# Nanobody replacements against a DUF1579 domain-containing protein from Elusimicrobiota bacterium

Target sequence: MIPISHTFLLRPGLWRAQGRVFDSEHQPRIAHGEIFVEHEALQWALRGSFEIGDLSPRLEATCAVAPFRGGTAARWSLSHPAWGALEGTFDFAGRRIFSGFRSADGSRSGVQTLTQKDGRAYLAEGELRRGRVVAWSWALALRWGGLRSVR

Starting nanobody, numbered sequentially like the target: QVQLAESGGGLVQAGGSLRLSCAASGRTFSTVAMGWFRQAPGKERDFVAGIFWFGGSTYYADSVKGRFTITRDNYKNTLYLQMDSLKPEDTAVYYCKGFIFDDAELTFDDVWGQGTLVTVSS

Modelled complex:
């Protein structure tokens, strides 16, 4: 049973992200972006768009999420512009949403935890590894931004 | 407010060892990253070592690799720096820095300690 208090992923709408991304040498870059959550008939979609420091181009990707079938976990897939094809899960437990993921060829793997601070905010922390090397790590505040103006 | 308190500095002969500690305290915060910086007289503050709290990955400046070891205690919110094979060049004021998330304000903050002096005599 997914805890009733969770809002990210479970509600359609916009989340704004702000924080820092760290490279393999622990060099921080300011990051900000958006994640738009949609509940489509056959699957859910997370449409993300991020700026990281002065890096170009802006990173854009859509994560396809299989709808929940009465459990506390959902599978997802993503074609990431920098990291290629990724597969993972969202696992809900307590105040947290856990995600473990890997690239299709197994060369990259990662983990992320979203810790709910209230109904409108999460702290997202994660890392991506290539073998023993942490290639990227991040900490982002996710804040509810409401529904998109497309309506 | 989060506060950082360093300890463990002092006078040591070249080749010796010291262990620095940095305790983080305050209300309702999440530690994202912590690290050590040092400032020798007349110079800018330089990175020494850091740790990303999620996952525990560690990072070192080239000048200290193999001699210094950064570790943490999650339950005490305390960062440690073990300094071995100390050289006169390591003489500096060592500062603890924290990158924290304030759970009440829902914002990130950079926090510095007051510093602890390490003197390595030849």
């Amino acid at each position: 049973m997914i805890p009733i208090s969770h809002t990210f992923l479970l509600r359609p709408g916009l989340w704004r992200a702000q924080g820092r991304v760290f490279d393999s040498e622990h060099q921080p870059r300011i990051a900000h972006g958006e994640i738009f959550v949609e509940h489509e008939a056959l699957q859910w979609a997370l449409r993300g768009s991020f700026e990281i420091g002065d890096l170009s181009p802006r990173l854009e990707a859509t994560c396809a999420v299989a709808p929940f079938r009465g459990g506390t976990a959902a599978r997802w897939s993503l074609s990431h512009p920098a990291w290629g094809a990724l597969e993972g899960t969202f696992d809900f437990a307590g105040r947290r949403i856990f995600s473990g993921f890997r690239s299709a060829d197994g060369s990259r793997s990662g983990v992320q935890t979203l810790t709910q601070k209230d109904g409108r905010a999460y702290l997202a922390e994660g890392e991506l590894r290539r073998g023993r090397v942490v290639a990227w790590s991040w900490a982002l505040a996710l804040r509810w931004g409401g529904l998109r103006s497309v309506r | 407010q989060v506060q950082l308190a360093e300890s463990g500095g002092g006078l040591v002969q070249a080749g010796g060892s010291l262990r620095l500690s940095c305790a983080a305290s305050g209300r309702t915060f999440s530690t994202v990253a912590m690290g050590w910086f040092r400032q020798a007289p007349g110079k800018e503050r330089d990175f020494v070592a850091g740790i990303f709290w999620f996952g525990g990955s560690t990072y070192y400046a080239d000048s200290v690799k193999g001699r210094f070891t950064i570790t943490r205690d999650n339950y005490k919110n305390t960062l440690y720096l073990q300094m071995d094979s100390l050289k006169p060049e390591d003489t500096a004021v060592y500062y603890c820095k924290g990158f924290i998330f304030d759970d009440a304000e829902l914002t990130f903050d950079d926090v510095w300690g007051q510093g602890t002096l390490v003197t390595v005599s030849s």

All structures and binding changes here are computed predictions rather than measurements.

## S30T

The first candidate replaces binder S30 in CDR1, which hydrogen-bonds to target K117, with threonine. The predicted result for binding is a gain over the starting sequence.

T30 keeps the hydrogen bond and also rests against target L123. The likely benefit is the added methyl group, which offers the leucine some nonpolar surface. This candidate becomes the parent sequence.

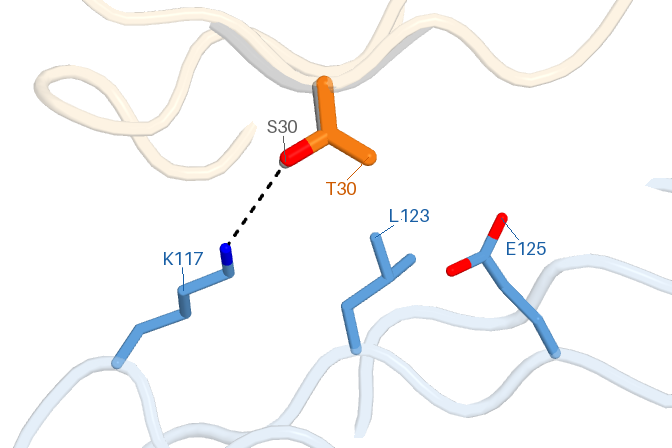
S30T beside target K117, L123 and E125, with the old side chain in gray, the new one in orange and target residues in blue. Only one of the repeated predictions is pictured each time, with dashes for its possible hydrogen bonds; a bond that most other predictions lack is treated as absent in the text.

## F101L

Binder F101 in CDR3 lies against target K117, L123 and A141. Should F101L be adopted, the target is predicted to be held much more weakly.

L101 reaches only L123. Nearby, binder L106 trades K117 for A141, and the backbone of binder E105 gains a hydrogen bond to target R143. These shifts apparently cannot make up for the ring's broad face, and F101 stays.

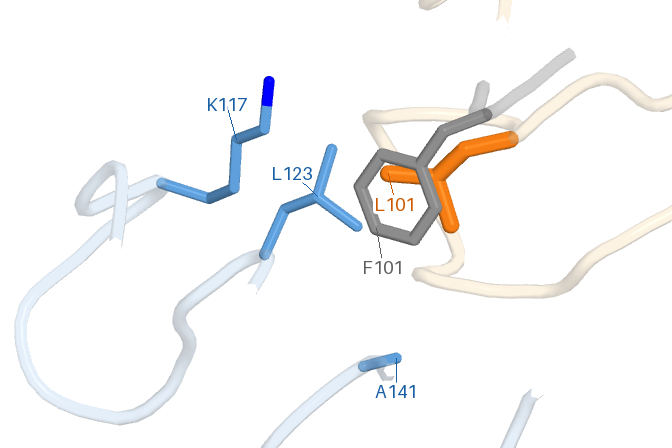
F101L with target K117, L123 and A141.

## T30L

Binder T30 hydrogen-bonds to target K117 and touches L123. Against the parent sequence, predicted binding for T30L is about equivalent.

L30 only grazes those residues, while binder F101 loses target A141 and binder L106 loses A121. The contacts do not explain the parity, but it suggests the hydrogen bond is dispensable. T30 is kept.

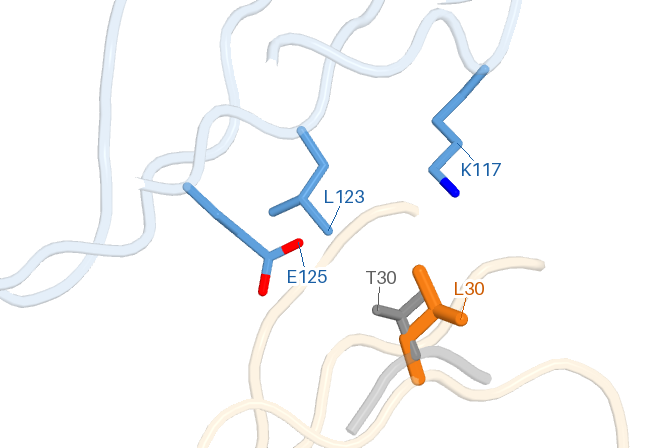
T30L with target K117, L123 and E125.

## F101I

This candidate puts beta-branched isoleucine where binder F101 meets target K117, L123 and A141. The computed binding call is a large loss.

I101 retains only L123. Binder T30 loses its contacts, and binder F99 moves from target R20 to P28. New contacts from binder A33 to target F22 and from E105 to R143 do not compensate. Hydrophobicity alone seems insufficient here, and the replacement is dropped.

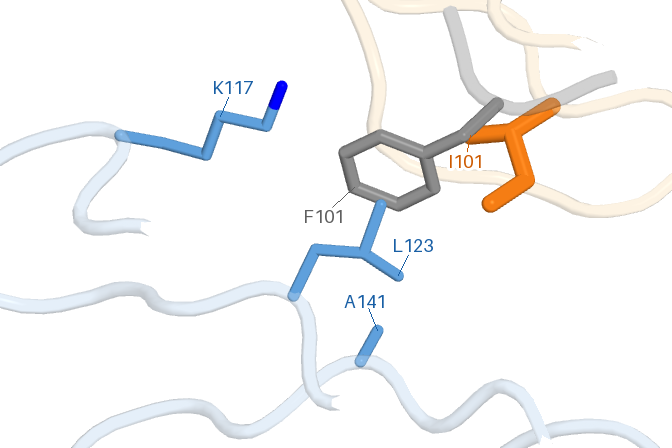
F101I with target K117, L123 and A141.

## F101M

Flexible methionine now replaces the binder ring that spans target K117, L123 and A141. Modelled binding shows a large loss relative to the parent sequence.

M101 also touches only L123. The backbone bond from binder E105 to target R143 appears again, and binder framework residue F47 loses target H26. A longer aliphatic chain apparently cannot stand in for a flat ring, so F101 remains.

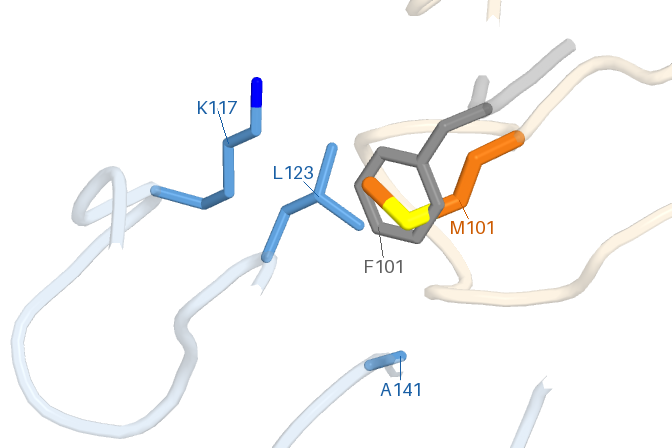
F101M with target K117, L123 and A141.

## L106D

Binder L106 in CDR3 sits against target K117, A121 and R143. With L106D, the expected hold on the target is far weaker.

D106 forms a salt bridge with R143 but gives up K117 and A121, and binder T30 loses its hydrogen bond. Despite the basic residues around it, this site probably rewards nonpolar contact more than charge pairing. L106 is retained.

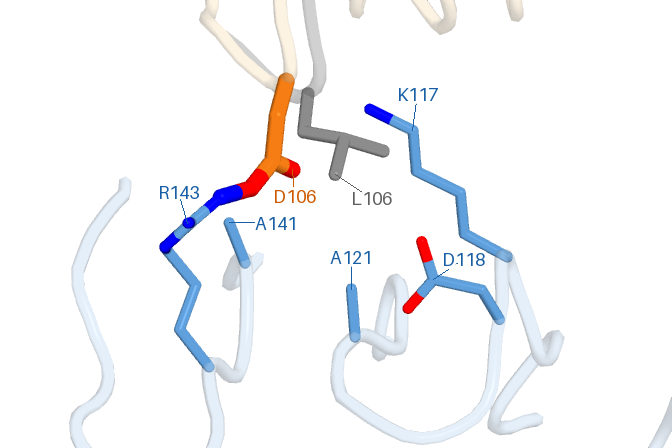
L106D with target K117, D118, A121, A141 and R143.

## F54G

Binder F54 in CDR2 covers target strand residues V111, Q112, T113, E125 and G126. Compared with the parent sequence, F54G is predicted to bind more weakly.

G54 makes no lasting contact, and binder V32 loses target A139, although binder S57 gains a hydrogen bond to target E127. Target G126 has no side chain, which plausibly leaves room that a ring fills well. F54 stays.

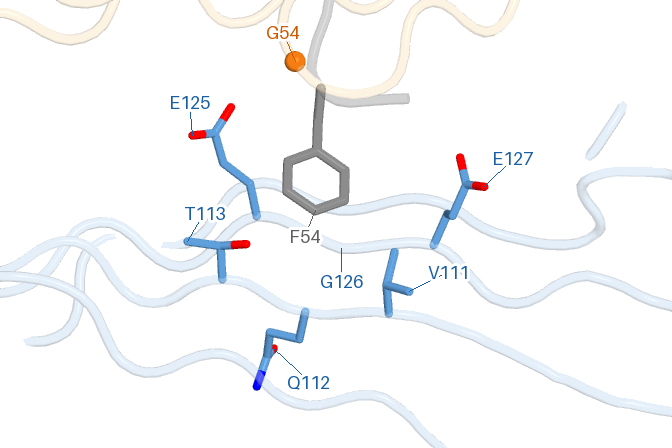
F54G with target V111, Q112, T113, E125, G126 and E127.

## S57Q

Binder S57 in CDR2 only brushes target E127, R129 and V134. For S57Q, the predicted binding call is essentially no change.

The longer glutamine settles against V134, but this contact is probably too peripheral to matter. The parent sequence keeps S57.

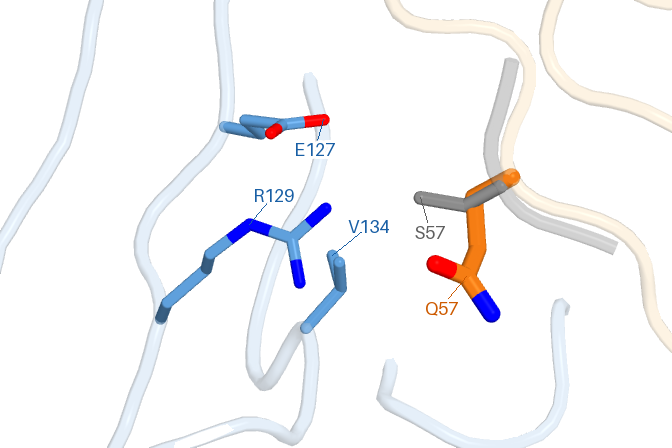
S57Q with target E127, R129 and V134.

## F101W

Tryptophan brings a larger ring system to the site where binder F101 touches target K117, L123 and A141. The computed result is a loss of binding relative to the parent sequence.

W101 preserves those contacts, but binder L106 loses target A121. An aromatic face seems to suit the site, while the extra bulk may displace the neighboring part of CDR3. The replacement is set aside.

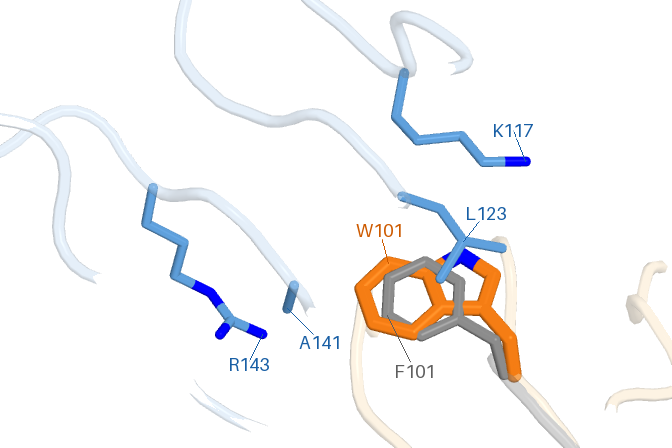
F101W with target K117, L123, A141 and R143.

## F108Y

Binder F108 in CDR3 nestles among target G19, L123, A139, L140 and A141. Should F108Y be adopted, the target is expected to be held far more weakly.

The candidate's position on the target is too uncertain to assign contacts. One plausible cause is that this nonpolar patch offers neither room nor a partner for the added hydroxyl. F108 is kept.

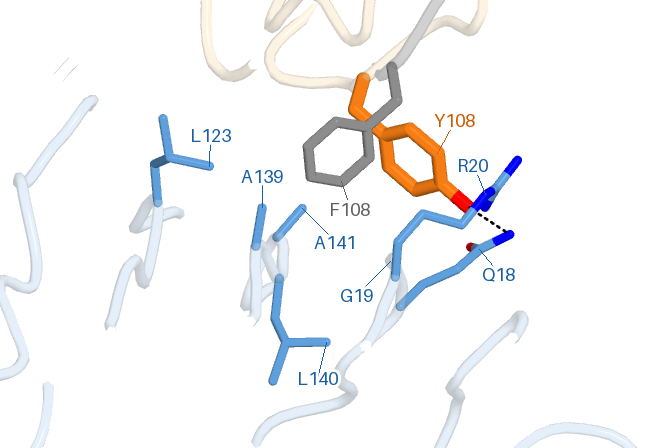
F108Y with target Q18, G19, R20, L123, A139, L140 and A141.

## L106P

Proline replaces binder L106, the contact for target K117, A121 and R143. Set against the parent sequence, its modelled binding is weaker.

P106 still touches A121 and makes a backbone hydrogen bond to R143, but it misses K117, and binder F54 loses target T113. Proline is nonpolar yet probably too short or too rigid here, so L106 stays.

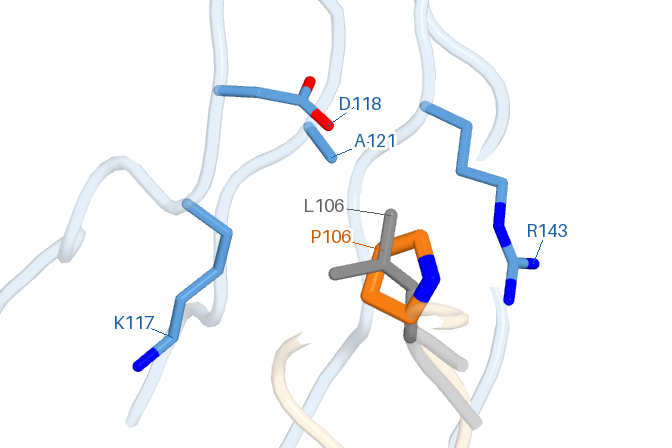
L106P with target K117, D118, A121 and R143.

## F99L

Binder F99 in CDR3 leans on target R20 and F22. The computed binding call for F99L is a gain.

L99 keeps both partners. Binder A33 now reaches target F22, and the backbone of binder E105 bonds to target R143. The smaller side chain may let the surrounding loops sit closer, though both new contacts have also appeared in unsuccessful candidates. F99L joins S30T in the parent sequence.

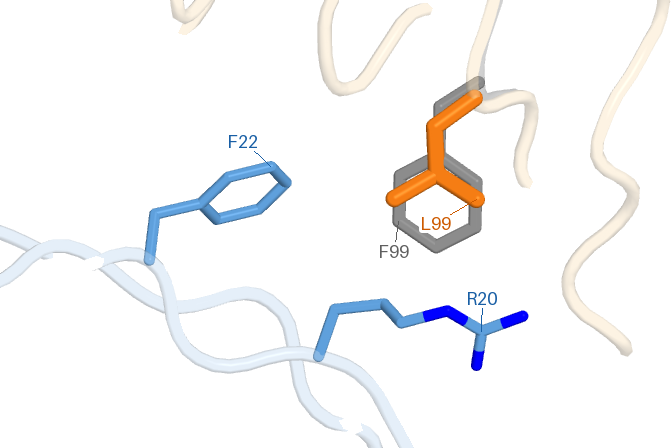
F99L with target R20 and F22.

## T28Y

Binder T28 in CDR1 has no persistent contact with the target. For T28Y, predicted binding is roughly at parity with the parent sequence.

Y28 finds no partner either, so the position probably lies outside the interface. Binder Y59 loses target S24 and binder E105 loses its bond to R143, at no evident cost. T28 remains.

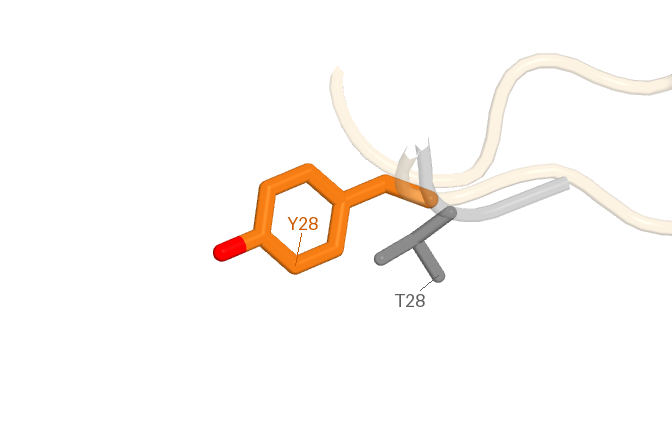
T28Y, with no target residue close enough to be drawn.

## L106M

Binder L106 touches target K117 and A121, and its backbone hydrogen-bonds to R143. With L106M, the target is predicted to be held about equally tightly.

M106 keeps these interactions and adds target Y122 and A141, while binder F101 loses K117. Methionine appears to supply the nonpolar reach that aspartate and proline lack, but its wider contact brings no advantage. L106 is retained.

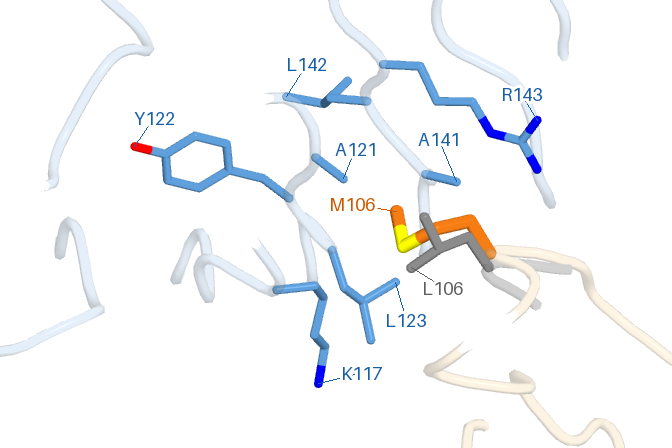
L106M with target K117, A121, Y122, L123, A141, L142 and R143.

## F101W with L99 present

Tryptophan again replaces binder F101 against target K117, L123 and A141, now in a parent sequence carrying F99L. Predicted binding in this comparison is much weaker.

W101 holds the same partners, and binder E105 loses its backbone bond to target R143. That bond also vanishes in T28Y without harm, so the contacts do not explain the size of the drop. Excess bulk remains a plausible cause, and F101 stays.

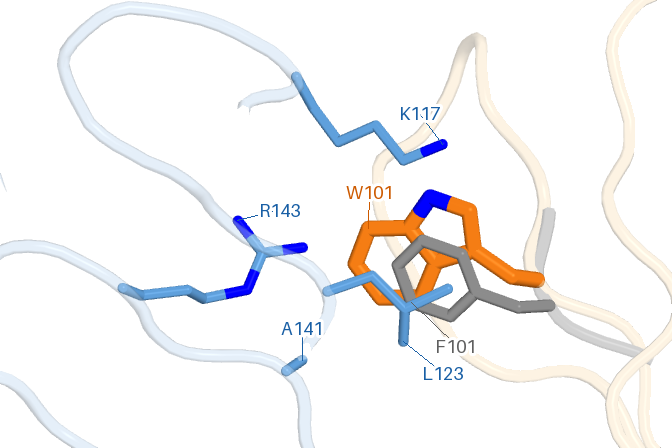
F101W with target K117, L123, A141 and R143.

## A33T

Binder A33 in CDR1 touches target F22. The modelled binding call for A33T is a gain.

T33 contacts both F22 and target loop residue H26, while binder L99 loses F22 and binder Y59 loses S24. The branched side chain probably fills space beside the two target rings that alanine leaves open. A33T enters the parent sequence.

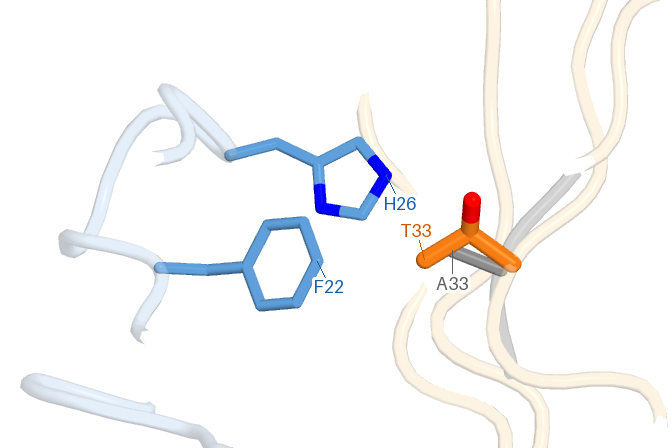
A33T with target F22 and H26.

## I51V

Binder I51 in CDR2 makes only glancing contact with target H26. Computed binding for I51V is about level with the parent sequence.

V51 is just as marginal to H26, suggesting that the removed carbon contributes little to the interface. I51 is kept.

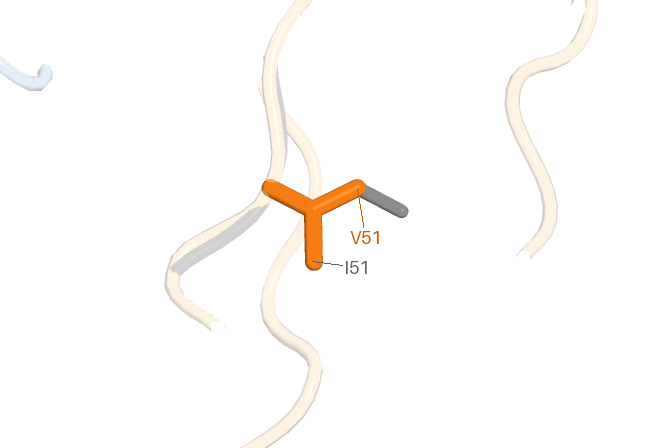
I51V, with no target residue close enough to be drawn.

## The resulting design

The best design carries S30T, A33T and F99L. It is predicted to bind far better than the starting nanobody, with a confidently modelled interface.

Final sequence: QVQLAESGGGLVQAGGSLRLSCAASGRTFTTVTMGWFRQAPGKERDFVAGIFWFGGSTYYADSVKGRFTITRDNYKNTLYLQMDSLKPEDTAVYYCKGLIFDDAELTFDDVWGQGTLVTVSS

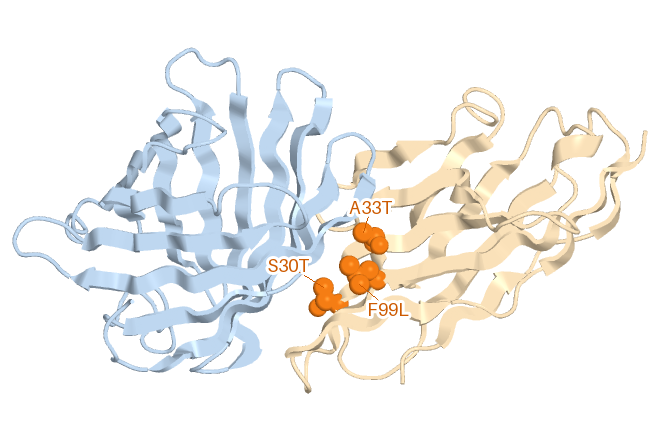
The final complex, with the target in pale blue, the binder in pale orange and the side chains that differ from the start as orange spheres.

## What this target wants from a binder

The predictions favor nonpolar CDR3 side chains across the target strands around L123 and A141. Binder position 101 prefers phenylalanine: leucine, isoleucine and methionine cover too little, and tryptophan seems too large. Position 108 prefers phenylalanine to tyrosine, and position 106 accepts leucine or methionine against target K117 and A121. In CDR2, the ring of F54 is worth keeping over target V111 and G126.

The predicted gains come from modest changes in size around this core. They favor threonine at binder position 30 beside target K117 and L123, threonine at 33 beside F22 and H26, and leucine at 99 against R20. The final model also has salt bridges from binder D103 to target K117 and from D110 to R20, with binder F52 against F22 and W138, and F47 and Y59 against H26. No candidate tests these positions.

The predictions argue against resizing F101, adding a hydroxyl to F108, removing the ring of F54, or putting aspartate or proline at 106, even where a salt bridge results. The replacements tried at the peripheral binder positions 28, 51 and 57 make little difference.